The target is a DUF4258 domain-containing protein from Gimesia.

Target sequence: MPTTHTAEKRVRRAEEYRTRFQTKRDPEALNWILKNRLHSGMSRNSVEKEIGEEGEFQEASKWLKATGGTFRTSDDAYRWGPDESGRSVYLIFRDDVLVNFDPKDFDLD

Starting nanobody, numbered sequentially along the chain: QVQLVESGGGLVQAGDSLTLSCAASGRTFSKYAMGWFRQHPGKEREFVASINRSGGTTYYADSVKGRFTISRDDVKNMVYLQMNSLKPEDTAVYYCAATKNGFPLLAPEIVDYWGQGTQVTVSS

All structures and outcomes described here are computed predictions, not laboratory measurements.

The first mutant has threonine in place of Asn52, a CDR2 residue that hydrogen-bonds to the target's Asp102. The modelled interface is essentially unchanged, so the starting nanobody remains the parent sequence. Threonine gives up that bond and rests against target Asp105, apparently an even trade.

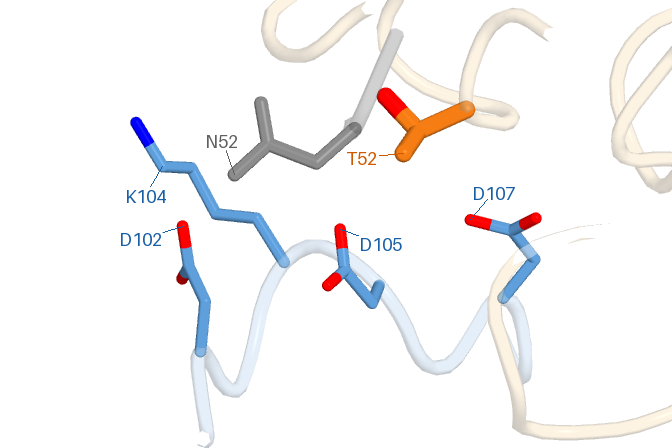
Threonine (orange) in place of Asn52 (gray), with target residues Asp102, Lys104, Asp105 and Asp107 in blue. Each close-up shows one of several predicted models, with close polar atoms joined by dashes; the discussion ignores those that don't recur across predictions.

In CDR3, phenylalanine goes in place of Leu106, which lies against the target's Thr67 and Phe71. The mutation is computed to be neutral and is not kept. The ring still meets Thr67 but exchanges Phe71 for target Trp63, one aromatic neighbor for another.

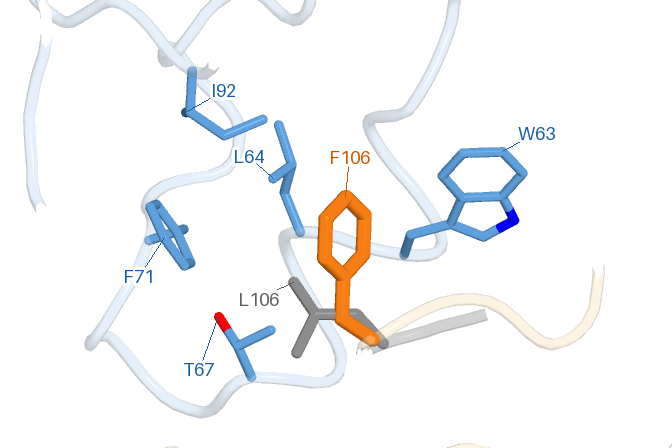
Phenylalanine in place of Leu106, with target Trp63, Thr67 and Phe71.

Next comes valine in place of CDR3's Asn101, which hydrogen-bonds to the backbone of target Ser88. This is computed to be unfavorable, and the nanobody's placement becomes uncertain. Valine's side chain cannot form hydrogen bonds, which probably explains the setback.

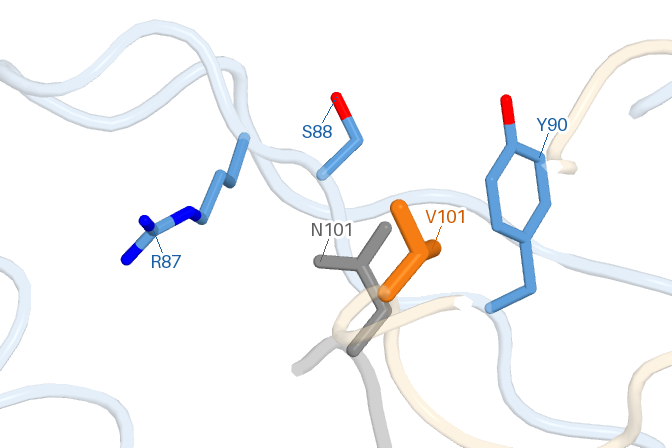
Valine in place of Asn101, with target Arg87, Ser88 and Tyr90.

A combined mutant has arginine in place of Tyr59, phenylalanine in place of Leu106 and tyrosine in place of Asp112. On the target, Tyr59 of CDR2 meets Thr70, Leu106 meets Thr67 and Phe71, and Asp112 of CDR3 grazes Arg87. The modelled interface deteriorates, leaving no reliable arrangement. Since the phenylalanine was neutral alone, suspicion falls on the other mutations or the combination.

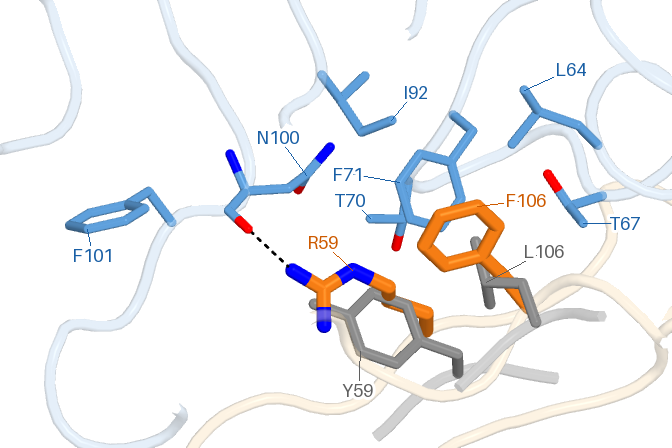
Phenylalanine in place of Leu106 and arginine in place of Tyr59, with target Thr67, Thr70 and Phe71.

Another mutant carries arginine in place of Gly56, histidine in place of Asn101 and phenylalanine in place of Ala107. Gly56 in CDR2 has no lasting contact, Asn101 bonds to target Ser88, and Ala107 in CDR3 touches target Trp63. The modelled interface improves, and this becomes the parent sequence.

Histidine preserves the Ser88 bond while leaning on target Arg87, phenylalanine covers target Ala60 as well as Trp63, and arginine brushes target Lys104. The binder's Gly102 also gains a backbone hydrogen bond with target Tyr90, and its Pro108 reaches Trp63. Broader packing with the polar bond intact plausibly helps, though no mutation can be credited alone.

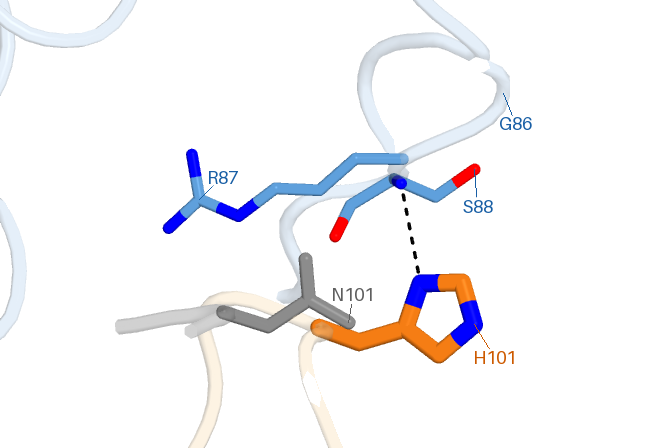
Histidine in place of Asn101, with target Gly86, Arg87 and Ser88.

CDR3 now receives glutamine in place of Gly102, proline in place of Phe107 and proline in place of Glu109. Gly102 pairs its backbone with those of target Ser88 and Tyr90, Phe107 covers target Ala60 and Trp63, and Glu109 also meets Trp63. The set is computed to be unfavorable, with no dependable structure for the complex. The prolines may distort the loop, and one removes an aromatic contact.

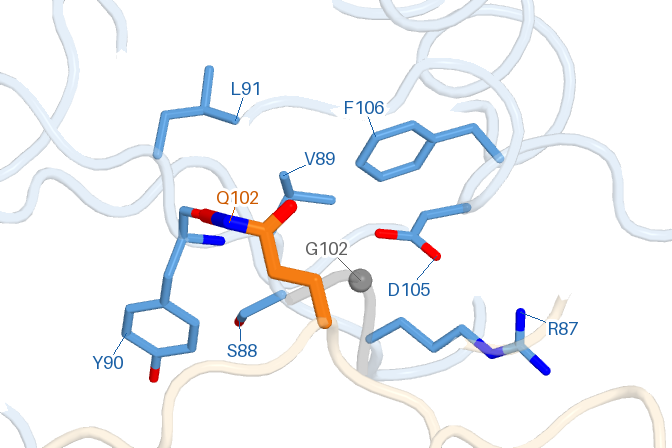
Glutamine in place of Gly102, with target Ser88, Val89, Tyr90 and Phe106.

Lysine in place of Gly102 puts a long, charged side chain on the residue paired with target Ser88 and Tyr90. The modelled interface deteriorates, and the docking is unclear. A positive charge may be poorly accommodated near the target's Arg87 and nonpolar Val89.

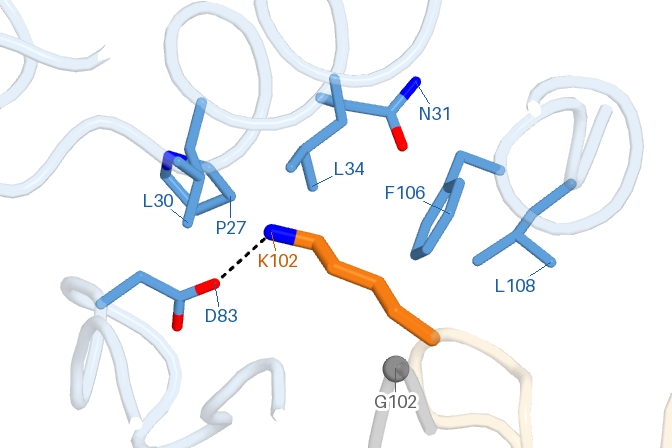
Lysine in place of Gly102, with target Asn31, Asp83, Phe106 and Leu108.

One step along CDR3, tyrosine goes in place of Phe103, which lies against target Tyr90 and Ile92. The mutation is computed to be unfavorable. The new ring only skims target Tyr90, Leu91 and Phe106, and the binder's Gly102 loses its backbone bonds to Ser88 and Tyr90. The added hydroxyl may force a shift that breaks this pairing.

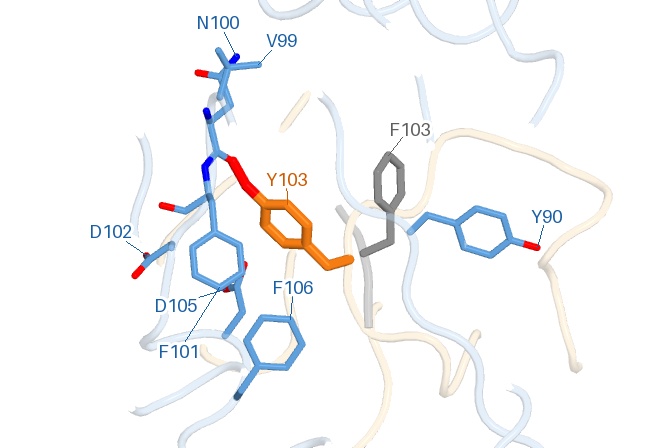
Tyrosine in place of Phe103, with target Tyr90, Asp102 and Phe106.

With proline in place of Gly102, the backbone partner of target Ser88 and Tyr90, the modelled interface deteriorates sharply. No convincing complex emerges. Proline lacks an amide hydrogen and restricts backbone angles, so it likely cannot sustain the pairing.

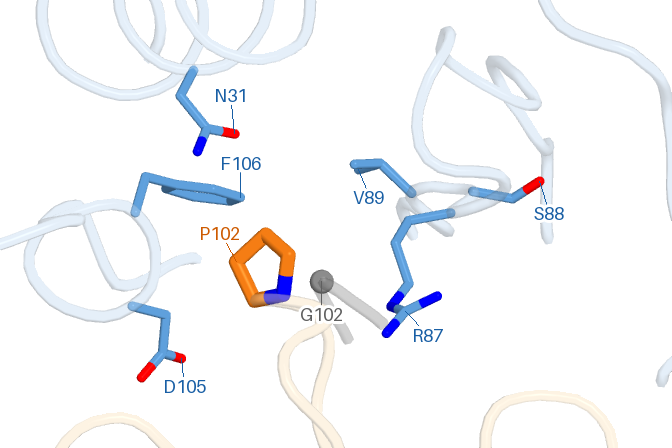
Proline in place of Gly102, with target Arg87, Ser88 and Val89.

The following mutant has tyrosine in place of Arg56, valine in place of Thr57 and glutamate in place of Pro108. Arg56 brushes target Lys104, its CDR2 neighbor Thr57 has no stable partner, and Pro108 rests on target Trp63. Together they are computed to be unfavorable, and the binding geometry is unresolved. Putting a charge beside Trp63 could be costly, but the cause is not isolated.

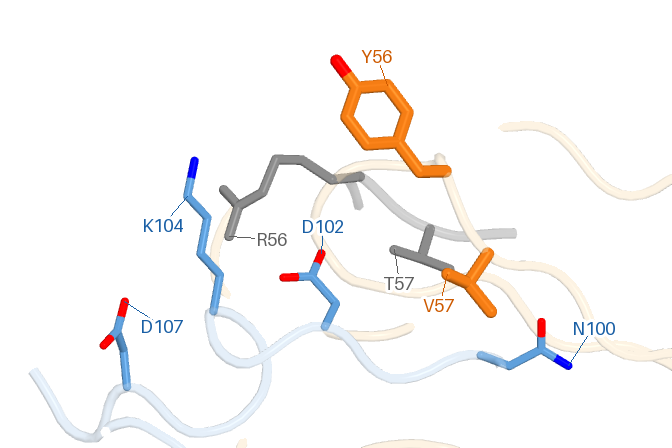
Valine in place of Thr57 and tyrosine in place of Arg56, with target Asp102, Lys104 and Asp107.

Phenylalanine in place of Asn52 is combined with tyrosine in place of Phe103 and threonine in place of Ile110. In the parent sequence, Asn52 hydrogen-bonds to target Asp102 and Asp105, Phe103 meets target Tyr90 and Ile92, and Ile110 of CDR3 also meets Tyr90. The modelled interface deteriorates greatly, and the nanobody finds no settled position. The tyrosine was already unfavorable alone, and losing polar bonds and nonpolar packing probably compounds that.

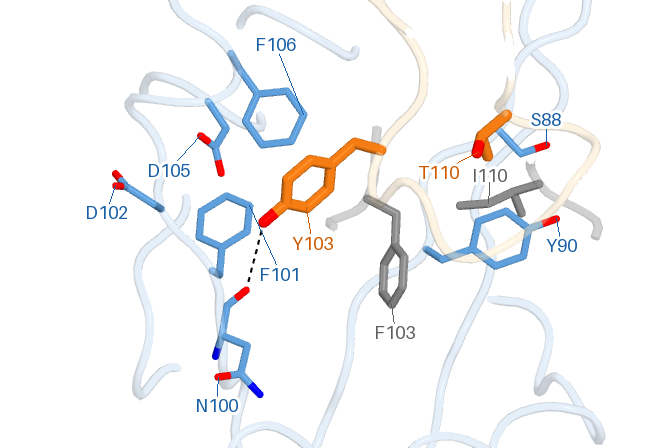
Tyrosine in place of Phe103 and threonine in place of Ile110, with target Ser88, Tyr90 and Phe106.

Methionine goes in place of Gly102, again at the backbone pairing with target Ser88 and Tyr90. The result is computed to be neutral, and the parent sequence stands. The pairing survives, and methionine settles against target Val89 and Phe106. A nonpolar side chain evidently fits, although these contacts bring no clear gain.

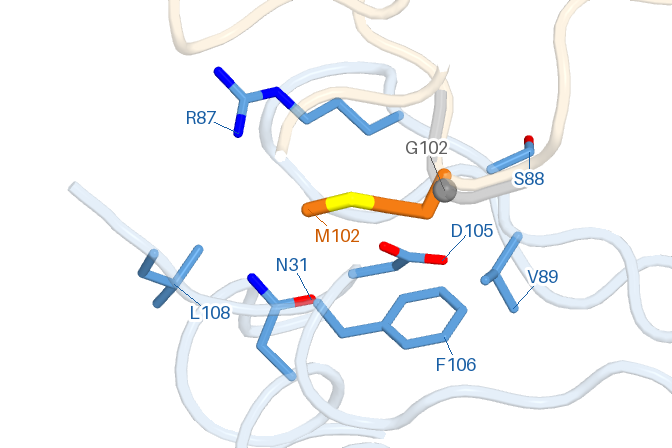
Methionine in place of Gly102, with target Ser88, Val89 and Phe106.

The next mutant brings histidine in place of Tyr59, methionine in place of His101 and isoleucine in place of Phe103. On the target, Tyr59 touches Thr70 and Phe71, His101 engages Arg87 and Ser88, and Phe103 touches Tyr90 and Ile92. This is computed to be strongly unfavorable and yields no trustworthy placement. Like valine earlier, methionine is ill suited to the Ser88 hydrogen bond, which may be part of the reason.

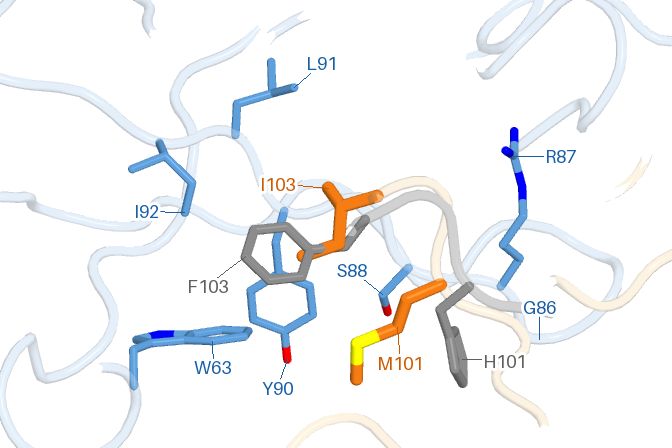
Isoleucine in place of Phe103 and methionine in place of His101, with target Arg87, Ser88, Tyr90 and Ile92.

Asparagine in place of Phe103 sets a small amide where the ring meets target Tyr90 and Ile92. The modelled interface deteriorates, and its geometry is left in doubt. As with tyrosine, a polar group seems unwelcome on this largely nonpolar patch.

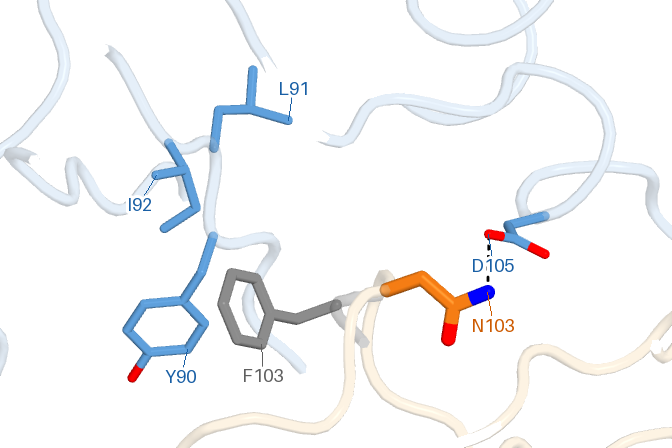
Asparagine in place of Phe103, with target Tyr90, Leu91 and Ile92.

Now phenylalanine in place of Arg53 joins leucine in place of Tyr59 and isoleucine in place of Gly102. Arg53 in CDR2 hydrogen-bonds to the backbone of target Asp105 and Asp107, but sits near the target's similarly charged Arg87. Tyr59 touches target Thr70 and Phe71, and Gly102 pairs with target Ser88 and Tyr90. The modelled interface improves substantially, making this the new parent sequence.

Phe53 lies along target Asp105, Asp107 and Leu108, while Leu59 adds target Thr67 to the old contacts. Ile102 retains the pairing and nestles among target Arg87, Val89, Phe106 and Leu108. CDR3 also shifts, with Pro104 taking over target Ile92 from Phe103. Relief of charge repulsion and fuller nonpolar packing probably contribute, though their shares are unknown.

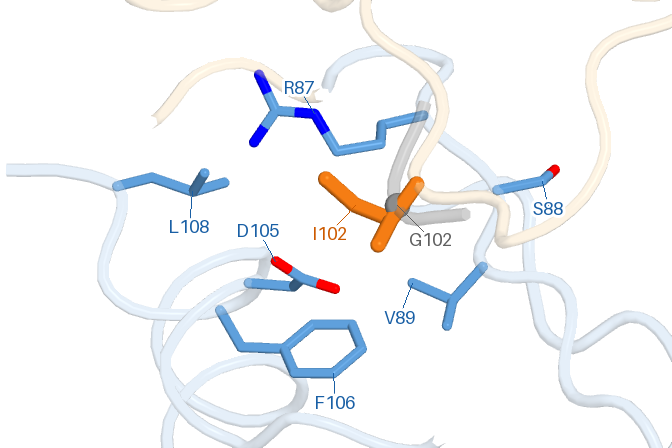
Isoleucine in place of Gly102, with target Arg87, Val89, Phe106 and Leu108.

In this background, alanine goes in place of Phe103, which now only grazes target Tyr90. The mutation is computed to be favorable and is carried forward. Alanine sits snugly against Tyr90. In CDR2, Ser54 gains a hydrogen bond to target Asp105, and Phe53 moves from target Asp107 and Leu108 to Phe106. The ring at position 103 had perhaps become surplus bulk, whereas a methyl group fits without adding polarity.

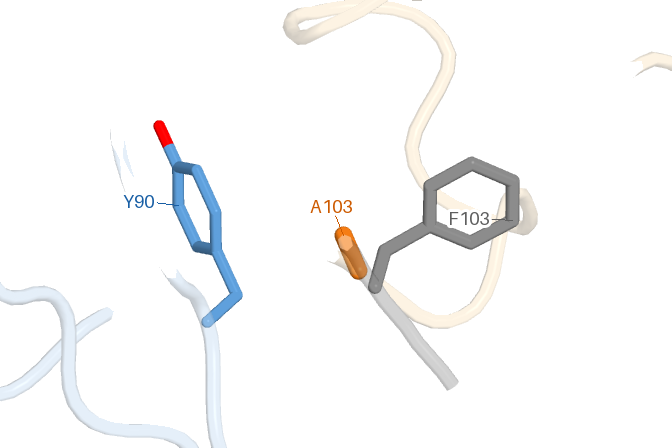
Alanine in place of Phe103, with target Tyr90.

A further CDR3 mutant has asparagine in place of Ile102, glutamate in place of Pro104 and glutamate in place of Leu106. On the target, Ile102 contacts Arg87, Val89 and Phe106, Pro104 contacts Phe71 and Ile92, and Leu106 contacts Trp63, Leu64 and Phe71. The modelled interface deteriorates severely, with no credible docking. Burying polar and charged groups against these mostly hydrophobic residues is the likely cost.

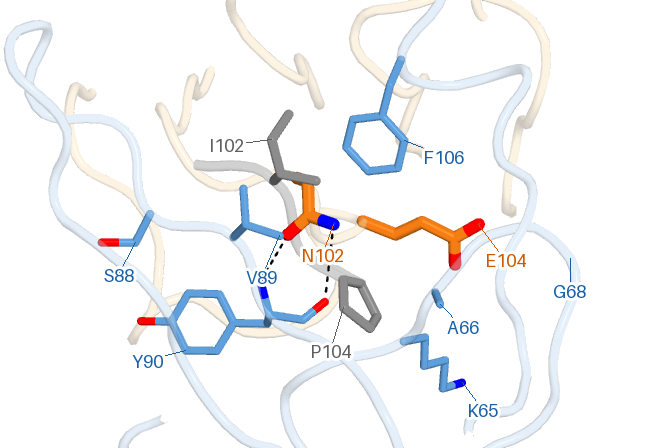
Asparagine in place of Ile102 and glutamate in place of Pro104, with target Ser88, Val89, Tyr90 and Phe106.

Asparagine in place of His101 is then tried with serine in place of Ile102 and alanine in place of Phe107. His101 engages target Arg87, Ser88 and Tyr90, Ile102 meets target Arg87, Val89 and Phe106, and Phe107 spans target Ala60, Trp63 and Ala77. The combination is computed to be strongly unfavorable. The hydrogen bonds to Ser88 and Tyr90 persist, but the smaller side chains let go of Arg87, Ala60 and Ala77. Those bonds apparently cannot make up for thinner packing.

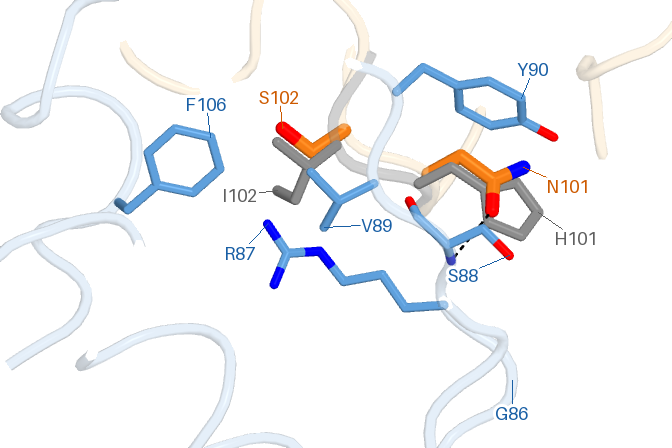
Serine in place of Ile102 and asparagine in place of His101, with target Arg87, Ser88, Val89 and Tyr90.

The best design is therefore the mutant that introduced Ala103, which also carries Phe53, Arg56, Leu59, His101, Ile102 and Phe107. Its modelled interface is confidently predicted and much improved over the start.

Final sequence: QVQLVESGGGLVQAGDSLTLSCAASGRTFSKYAMGWFRQHPGKEREFVASINFSGRTTLYADSVKGRFTISRDDVKNMVYLQMNSLKPEDTAVYYCAATKHIAPLLFPEIVDYWGQGTQVTVSS

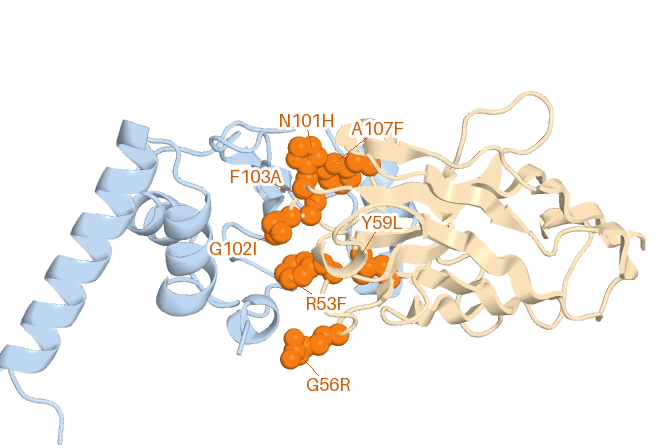
The final complex, with the target pale blue, the binder pale orange and side chains that differ from the start as orange spheres.

Against this target, the predictions favor a CDR3 whose backbone at position 102 pairs with target Ser88 and Tyr90. Around that anchor they favor a hydrogen-bonding side chain such as histidine at 101, a nonpolar one such as isoleucine at 102 and, with that isoleucine present, a small alanine at 103. The binder's Pro104, Leu106, Phe107, Pro108 and Ile110 supply nonpolar cover for the target's Trp63, Phe71, Tyr90 and Ile92.

In CDR2, the favored design surrounds target Asp105 with hydrogen bonds from Asn52 and Ser54 and a salt bridge from Arg56, while Phe53 and Leu59 pack against target Phe106 and Phe71, respectively. The framework adds Glu44, paired with target Lys62, and Asp62, bonded to the target backbone around Gly68.

The predictions argue against proline or lysine at binder position 102, valine at 101 and polar groups at 103. Less directly, since the evidence comes from combined mutations, they discourage a positive charge at 53, charges in the hydrophobic stretch of CDR3, and shrinking the side chains at 101, 102 and 107 together.